Side-chain changes in a minibinder against a Psychrobacter phosphohydrolase

The surface that the binder covered was mostly helical, a patch of leucine and alanine side chains bordered by polar residues and neighbouring loops. It belonged to a metal-dependent HD superfamily phosphohydrolase from Psychrobacter, and the binder was a three-helix protein of 63 residues. All structures and binding changes described here were computed, not measured.

Target sequence: MNEFSPIDAELGNRFTLHLLAINTDVTSAQAKTLWLDIAARYNEIQRDYHTLRHIQQLFAQFDKINHKLSKPHIIALALYYHDVIYDPARSDNELKSAAYAVKTLTRYLTDNQCQYIYALIIMTATHQLDELADHQKRSDAAYLLDMDLSILGVPWPDYERYAQAIRQEYVHVPIMDYRIGRITVLERLLVHPQLYLTEYYHERLEMQARENIAREIRFLRASE

Starting binder: SRELERFAAVYRRAMANPEDSPLLFRAGHEAMNLLDRTTDPDERRQLDRIIRALARELFKLLS

The two are predicted to dock like this:
């Protein structure tokens, strides 16, 4: 039973199943201890977008495409840890999250598995693939990165709520500085010929995501 | 117990459809929630075995 919410319980029990599937020697108590640490991070009061709801939405995507993954349990762990450290005032959240994941998981996973999770989390900073992964790892990484960006391709009312949640996490930043920074991030995403790396997400989300991003940029610029 | 008996139908459905990962995750979720409120040692051991069986099926499906 999860002490916080139905979402917490569902995600915690799913975490346990993924970890047990990777390492049968892990006890339920060990998995729960790890989960409580993750849940505490995603329940931090300053978070508005980067919460357990974000993780829940990622696993809704995961369930649609997990049969396309070569190492789905590893990808699942990377999803849990990818935003585990999040401070809007820092520029190294992904590095901190990757380091946290390795520190936490090293007792349960092989060095190779930990290095892969580390690389996956680092890639979420730019949503670009590293050259170091083999073909299956690159394919899995592409799905992880596309899942993380799937929020960009939702219908506009949902995109608008996402954009407002991001603004709320940056409420400490003066509005003009926020607008400049947000436009920079959004334009960086648009620089690439394809926003989504996989055929599955490109076919389904590319057009809507580009429309949403362009619409937000116009809004941000209009208040000159 | 009655809760364990009602859960048995959920477990059987999941094991009969091992390619359906959402059913396996749902069954695991329900088993873990039931374990959290179960005090009988024999029932707790049975639930632990069920949870590990579900995890093994997920390994087969997603490996």
């Amino acid at each position: 039973m999860n002490e916080f919410s139905p979402i917490d319980a569902e995600l915690g029990n799913r975490f346990t199943l993924h970890l047990l599937a990777i390492n049968t020697d892990v006890t339920s108590a060990q998995a729960k201890t790890l989960w409580l640490d993750i849940a505490a991070r995603y329940n931090e009061i300053q978070r508005d977008y980067h919460t357990l709801r974000h993780i829940q939405q990622l696993f809704a995507q995961f369930d649609k495409i997990n049969h396309k993954l070569s190492k789905p349990h590893i990808i699942a762990l990377a999803l849990y840890y990818h935003d585990v450290i999040y401070d809007p005032a820092r520029s190294d959240n992904e590095l901190k999250s990757a380091a946290y994941a390795v520190k936490t998981l090293t007792r349960y996973l092989t060095d190779n598995q930990c290095q892969y999770i580390y690389a996956l989390i680092i890639m979420t900073a730019t949503h670009q693939l590293d050259e170091l992964a083999d073909h299956q790892k690159r394919s899995d990484a592409a799905y992880l990165l596309d899942m993380d960006l799937s929020i960009l391709g939702v219908p506009w009312p949902d995109y608008e709520r996402y954009a407002q949640a991001i603004r709320q996490e940056y409420v400490h930043v003066p509005i003009m500085d926020y607008r400049i920074g947000r436009i920079t991030v959004l334009e960086r995403l648009l620089v690439h010929p394809q926003l989504y790396l996989t055929e599955y997400y490109h076919e389904r989300l590319e057009m809507q995501a580009r429309e949403n991003i362009a619409r937000e940029i116009r809004f941000l610029r209009a208040s000159e | 117990s009655r809760e364990l008996e009602r859960f048995a139908a959920v477990y059987r459905r999941a094991m009969a459809n091992p390619e359906d990962s959402p059913l396996l995750f749902r069954a695991g979720h329900e088993a873990m929630n039931l374990l959290d409120r179960t005090t009988d040692p024999d029932e707790r051991r049975q639930l632990d075995r069920i949870i590990r069986a579900l995890a093994r099926e997920l390994f087969k499906l997603l490996s």

The binder's second and third helices formed the starting interface. Its Phe25, Met32 and Leu58 converged on target Leu17, while its His29 and Asn33 hydrogen-bonded to target Asn13. Each mutant was compared with the parent, meaning the best design up to that point.

1. Mutant M32L+L61Q behaved as an improved binder in the prediction. On the second helix, binder Leu32 lay against target Asn13, Thr16 and Leu17, just as methionine had. Position 61, on the third helix, made no lasting target contact as either leucine or glutamine. The less flexible leucine may have suited position 32, but neither change was tested alone. Both were carried forward.

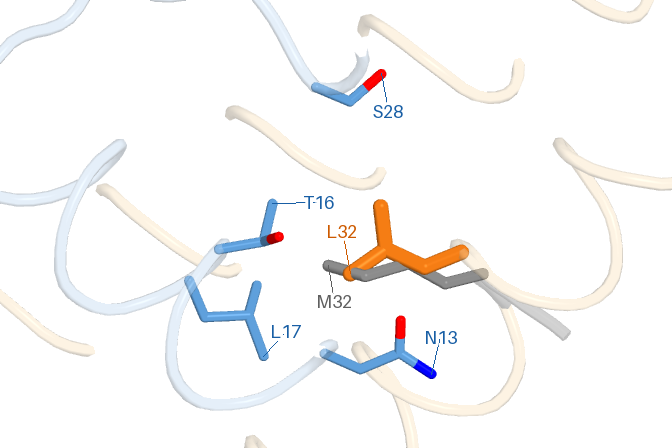
M32L is shown with the old side chain in gray, the new one in orange, and target Asn13, Thr16, Leu17 and Ser28 in blue. Each close-up shows one of several predicted models, with close polar atoms joined by dashes; some don't hold up in repeat predictions, and the text doesn't count them.

2. The L62V mutant was predicted to bind less strongly than the parent. Near the end of the third helix, binder Leu62 had rested on target Pro72. Valine met target His73 instead, and binder Phe59 gained a contact with target His18. The shorter, beta-branched side chain probably fitted this edge of the site less well, and leucine was retained.

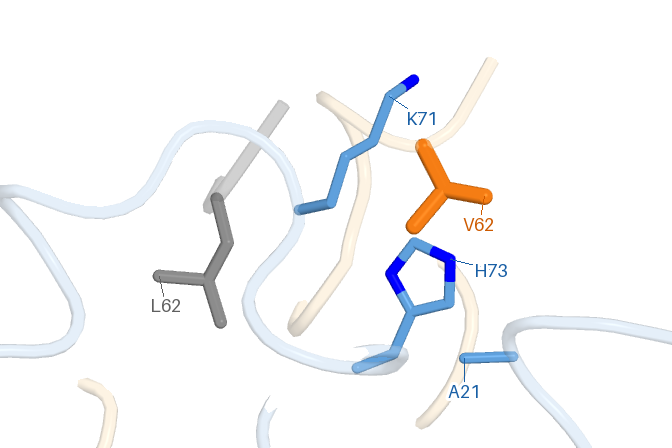
L62V is shown near target Ala21, Lys71 and His73, with the old binder laid onto the new pose.

3. Once R26Q+L35G was in the sequence, predicted affinity was lower. Both positions lay on the second helix. Binder residue 26 had no stable target contact before or after, while glycine gave up the light touch of Leu35 on target Ser28. Glycine also tends to destabilize helices, which may have contributed, although the two changes were not separated. Neither was kept.

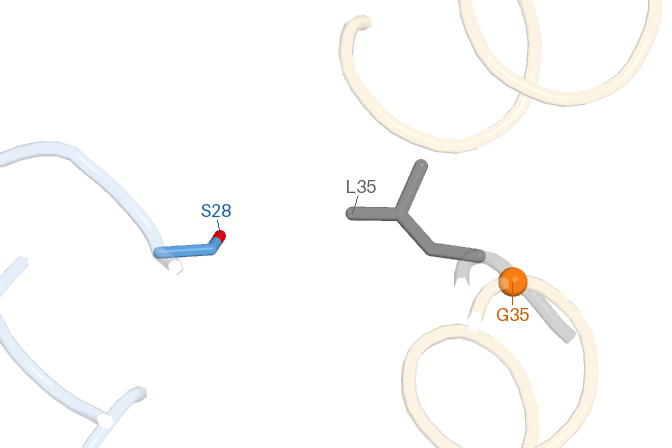
L35G is shown beside target Ser28.

4. When the binder took on I51R, its modelled engagement with the target was severely impaired. Binder Ile51, on the third helix, had only grazed target Leu17 and Leu20, yet with arginine the binder could not be placed reliably on the target. A long, charged side chain was presumably hard to accommodate beside those leucines. The parent stood.

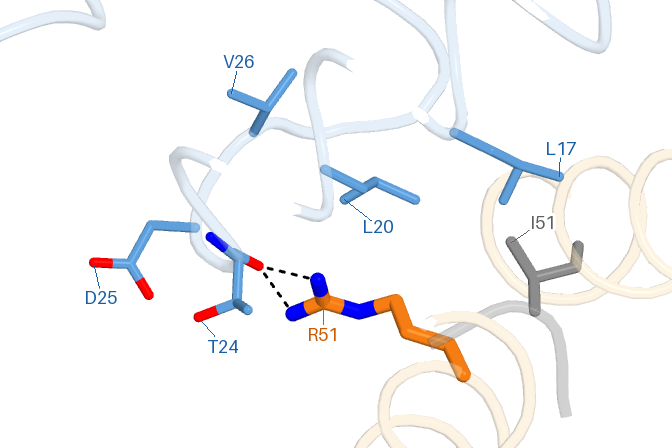
I51R is shown with target Leu17, Leu20, Thr24, Asp25 and Val26.

5. The R52Q+L62F changes seemed to hurt predicted binding. On the third helix, binder Arg52 had hydrogen-bonded to the backbone of target Thr24 and Val26, and glutamine kept only the bond to Val26. Binder Phe62 touched target His73 as well as Pro72, while binder His29 lost contact with target Ala9. Either the lost hydrogen bond or the bulkier ring could have been responsible, and the pair was dropped.

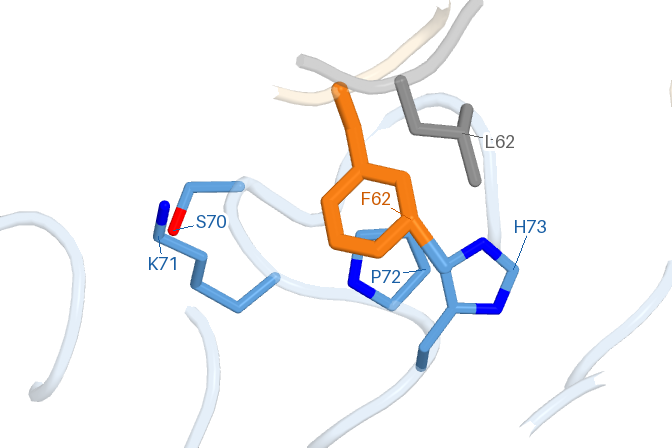
L62F is shown near target Ser70, Lys71, Pro72 and His73, with the old binder laid onto the new pose.

6. Mutant F25M+L32H was modelled as a badly compromised binder. In the parent, binder Phe25 had covered target Arg14, Leu17 and His18 from the second helix, and binder Leu32 had met target Asn13, Thr16 and Leu17. The mutant gave no trustworthy bound arrangement. Removing an aromatic ring and adding a polar one may together have spoiled the nonpolar cover over Leu17. Both changes were discarded.

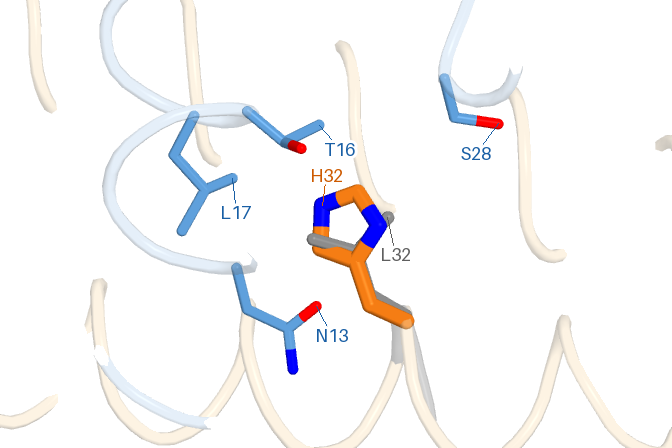
L32H is shown with target Asn13, Thr16, Leu17 and Ser28, the mutant being laid onto the parent's pose.

7. The A55N mutant was computed to bind far less strongly than the parent. Binder Ala55, on the third helix, had sat against target Leu20 and Ala21, and with asparagine the binder's placement became uncertain. This close, nonpolar approach probably offered neither room nor hydrogen-bond partners for an amide. Alanine stayed.

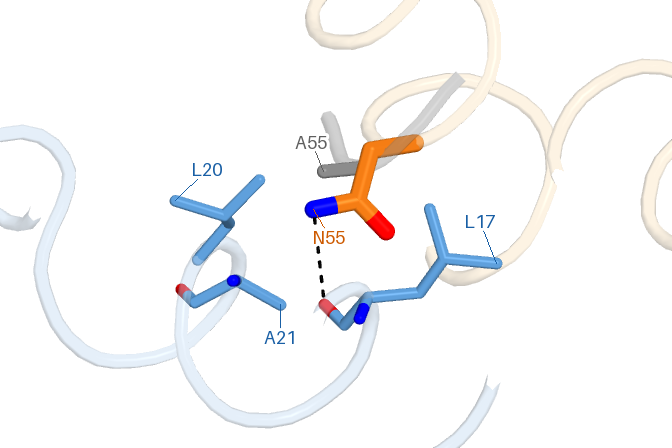
A55N is shown with target Leu17, Leu20 and Ala21.

8. With F59R in the sequence, predicted affinity was much higher. Binder Phe59, on the third helix, had contacted target Ala21 and His73, whereas arginine kept only Ala21, so the contacts did not explain the gain. Arginine can lay its aliphatic stem on a small nonpolar residue while leaving its charge in water, which may have suited this spot. The mutant became the parent.

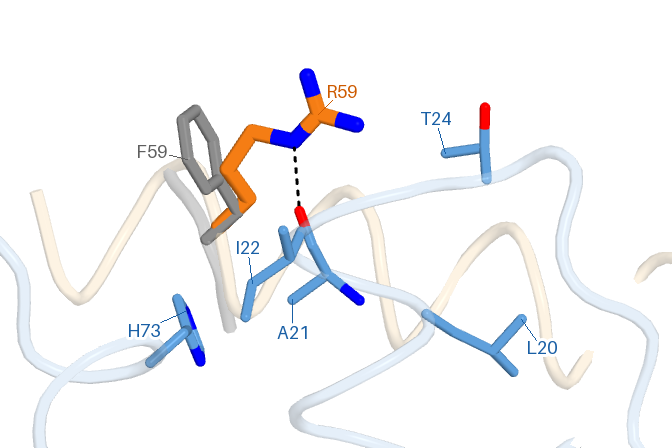
F59R is shown among target Leu20, Ala21, Ile22, Thr24 and His73.

9. When the binder took on F25M+L58K, its expected engagement was greatly impaired. Binder Leu58, on the third helix, had leaned on target Leu17 and made a backbone hydrogen bond to target His73, while binder Phe25 had spanned target Arg14, Leu17 and His18. No dependable complex emerged for the mutant. A charge beside Leu17 was plausibly costly, but F25M, shared with mutant 6, could also have been to blame. The parent was kept.

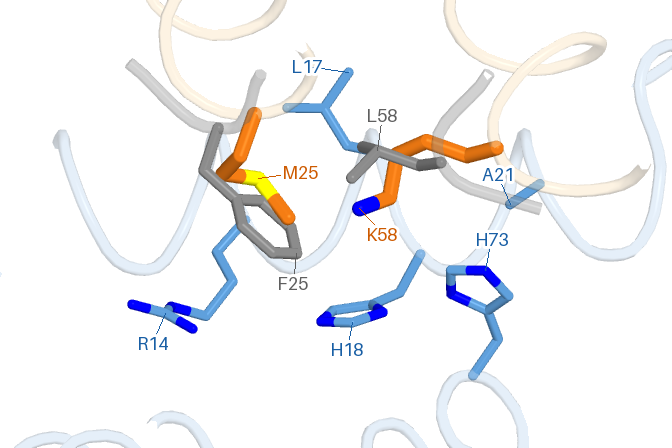
F25M+L58K is shown with target Arg14, Leu17, His18, Ala21 and His73.

10. The F25S+S63A changes appeared to hurt computed binding badly. Binder Ser25 merely brushed target Leu17 and no longer reached Arg14 or His18. At the binder's C-terminus, Ala63 lost the faint contact of serine with target Ser70. Binder His29 traded its contact with target Ala9 and its hydrogen bonds to Asn13 for contacts with Arg14 and Leu17, and binder Arg56 met target Thr24. This suggested a rearrangement around the gap left by the ring, though F25S was not tested alone. Neither change was adopted.

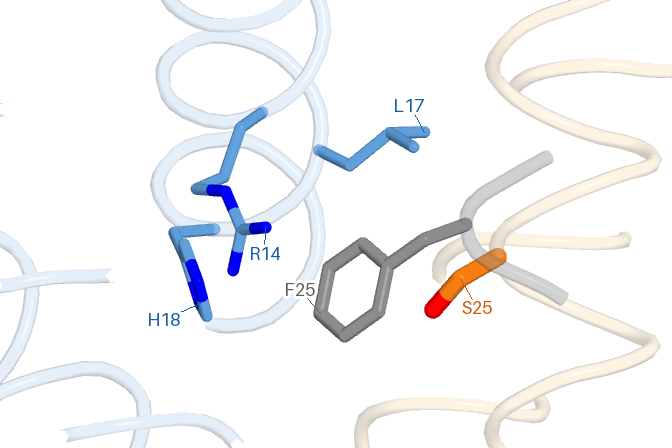
F25S is shown with target Arg14, Leu17 and His18.

11. Mutant L32I+R59M behaved as a compromised binder in the calculation. Binder Ile32 still met target Asn13, Thr16 and Leu17, and binder Met59 still met target Ala21, so the contacts offered no explanation. Beta-branching at position 32 or loss of the charge at position 59 might have mattered. Leucine and arginine remained.

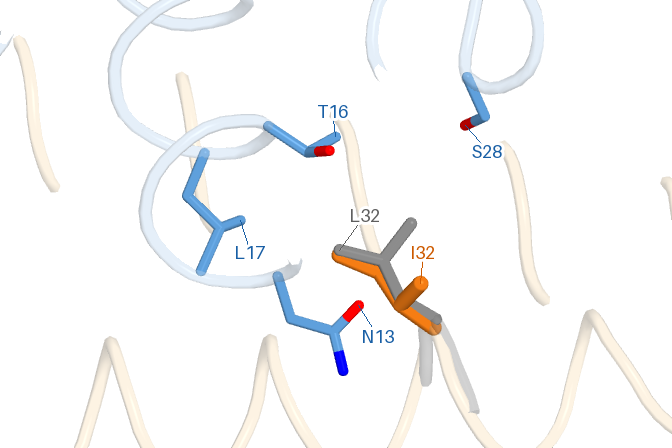
L32I is shown with target Asn13, Thr16, Leu17 and Ser28.

12. The R59F+L62I mutant was predicted to bind much less strongly than the parent. Binder residue 59 stayed against target Ala21, while binder Ile62 held target Pro72 but lost His73. Undoing the favorable change of mutant 8 probably accounted for much of the drop. Isoleucine, beta-branched like the valine of mutant 2, may have added to it. The pair was rejected.

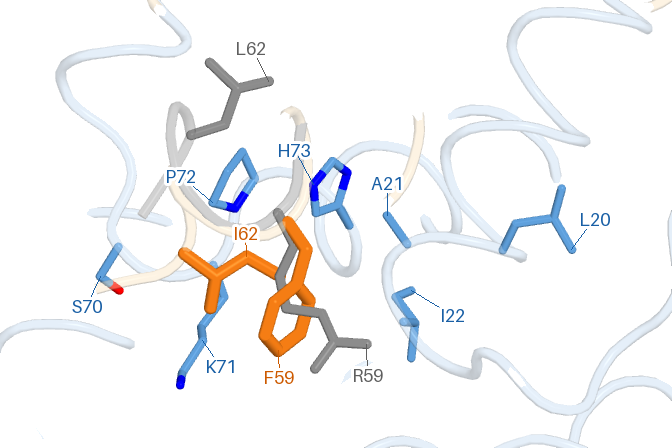
R59F+L62I is shown with target Leu20 to Ile22 and Ser70 to His73.

13. Once L4M+T39S was in the sequence, computed affinity was about the same. Binder position 4 lay in the first helix and position 39 in a loop, and neither engaged the target steadily before or after. Such conservative changes outside the interface were apparently tolerated, but the parent was not replaced.

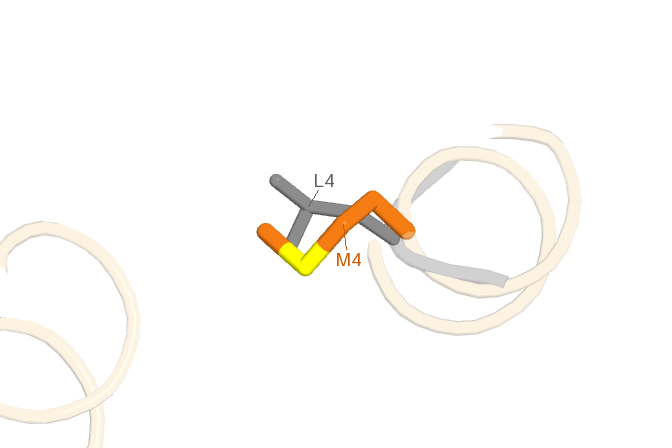
L4M is shown, with no target residue close enough to be drawn.

14. When the binder took on S21V, its predicted engagement was enhanced. At the start of the second helix, binder Ser21 had made only glancing contact with target Asn66, and valine did the same. The contacts therefore left the gain unexplained, although a little more nonpolar surface at the rim may have helped. Val21 was carried forward.

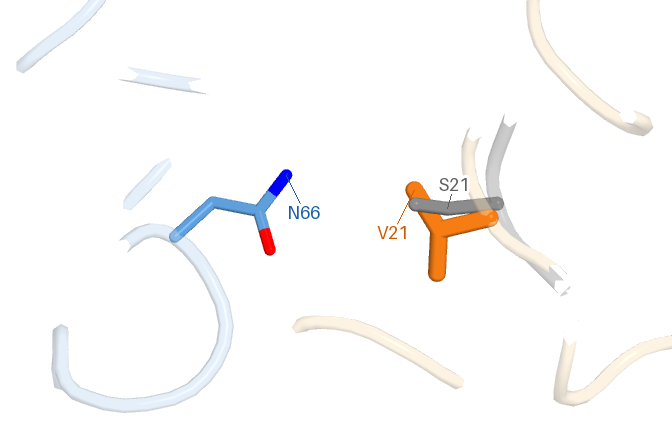
S21V is shown beside target Asn66.

15. The L32K change seemed to hurt modelled binding severely. Binder Leu32 had touched target Asn13, Thr16 and Leu17, but lysine retained only Asn13. The salt bridge between binder Asp36 and the target's own Lys32 also disappeared. Because the change came alone, it gave the clearest indication that binder position 32 needed a nonpolar side chain. Leucine was kept.

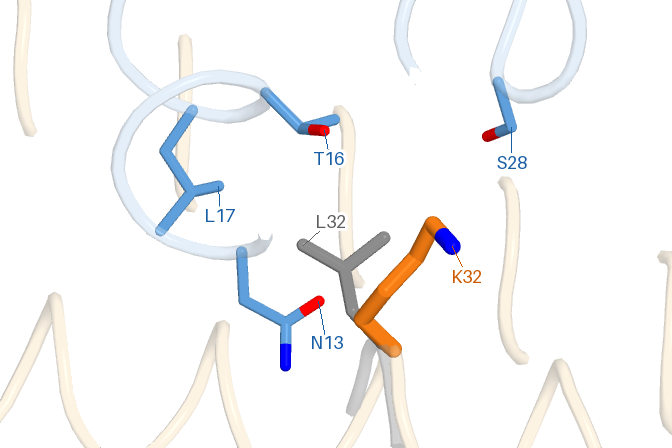
L32K is shown with target Asn13, Thr16, Leu17 and Ser28.

16. Mutant F7V+P22A was modelled as an improved binder. Neither binder position 7, in the first helix, nor position 22, early in the second, held a persistent target contact in either form. Binder His29 lost its packing against target Asn13, which did not explain a gain. An effect on the binder's own fold was possible, but it could not be assigned to either change. Both entered the parent.

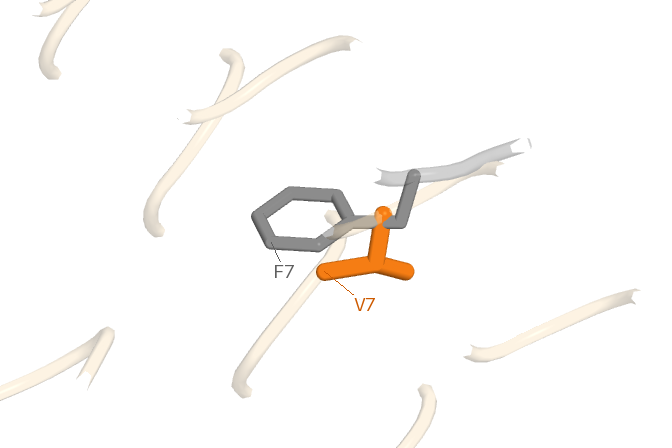
F7V is shown, with no target residue near enough to appear.

17. The T39S+R52K mutant was expected to bind about as strongly as the parent. Binder loop residue 39 again had no steady target contact. Binder Lys52 only skimmed target Thr24, giving up arginine's hydrogen bonds to the backbone of Thr24 and Val26. Those bonds thus seemed dispensable, at least with a positive charge retained, which cautioned against blaming the lost bond for mutant 5. The parent stayed as it was.

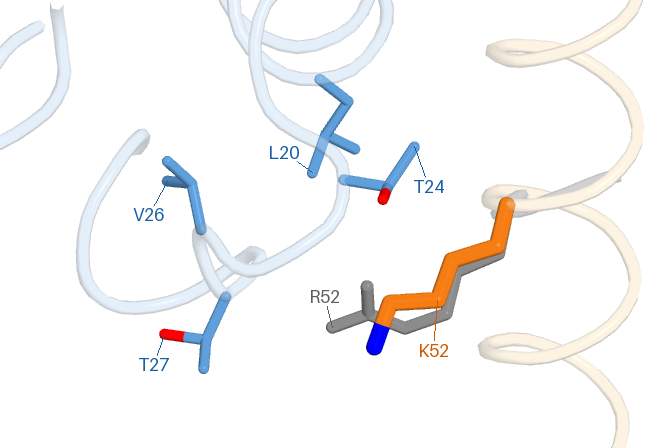
R52K is shown with target Leu20, Thr24, Val26 and Thr27.

The best design was mutant 16, which carried F7V+S21V+P22A+M32L+F59R+L61Q relative to the start. It was predicted to bind far better than the starting binder, and its interface was modelled with confidence.

Final binder: SRELERVAAVYRRAMANPEDVALLFRAGHEALNLLDRTTDPDERRQLDRIIRALARELRKQLS

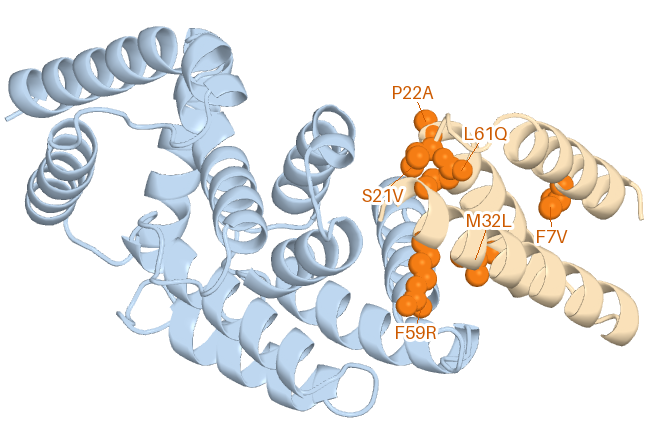
The final complex is shown with the target in pale blue, the binder in pale orange, and the side chains that differ from the start as orange spheres.

The predictions favored a nonpolar core over target Leu17 and Leu20. On the binder this meant an aromatic ring at position 25, leucines at 32 and 58, isoleucine at 51 and a small alanine at 55, although the evidence for 25 and 58 came only from paired changes. Around that core, binder His29 and Asn33 hydrogen-bonded to target Asn13, and binder Asp36 paired with target Lys32, but these binder residues were never varied.

At the rim, the predictions favored arginine at binder position 59, against target Ala21, and leucine at 62, against target Asn66, Pro72 and His73. They preferred valine to serine at binder position 21 and accepted either arginine or lysine at 52. Outside the interface they favored binder Val7 and Ala22 as a pair. They disfavored beta-branching at binder position 62 and, most consistently, any mutant that brought a charged or polar side chain into the core at 25, 32, 51, 55 or 58.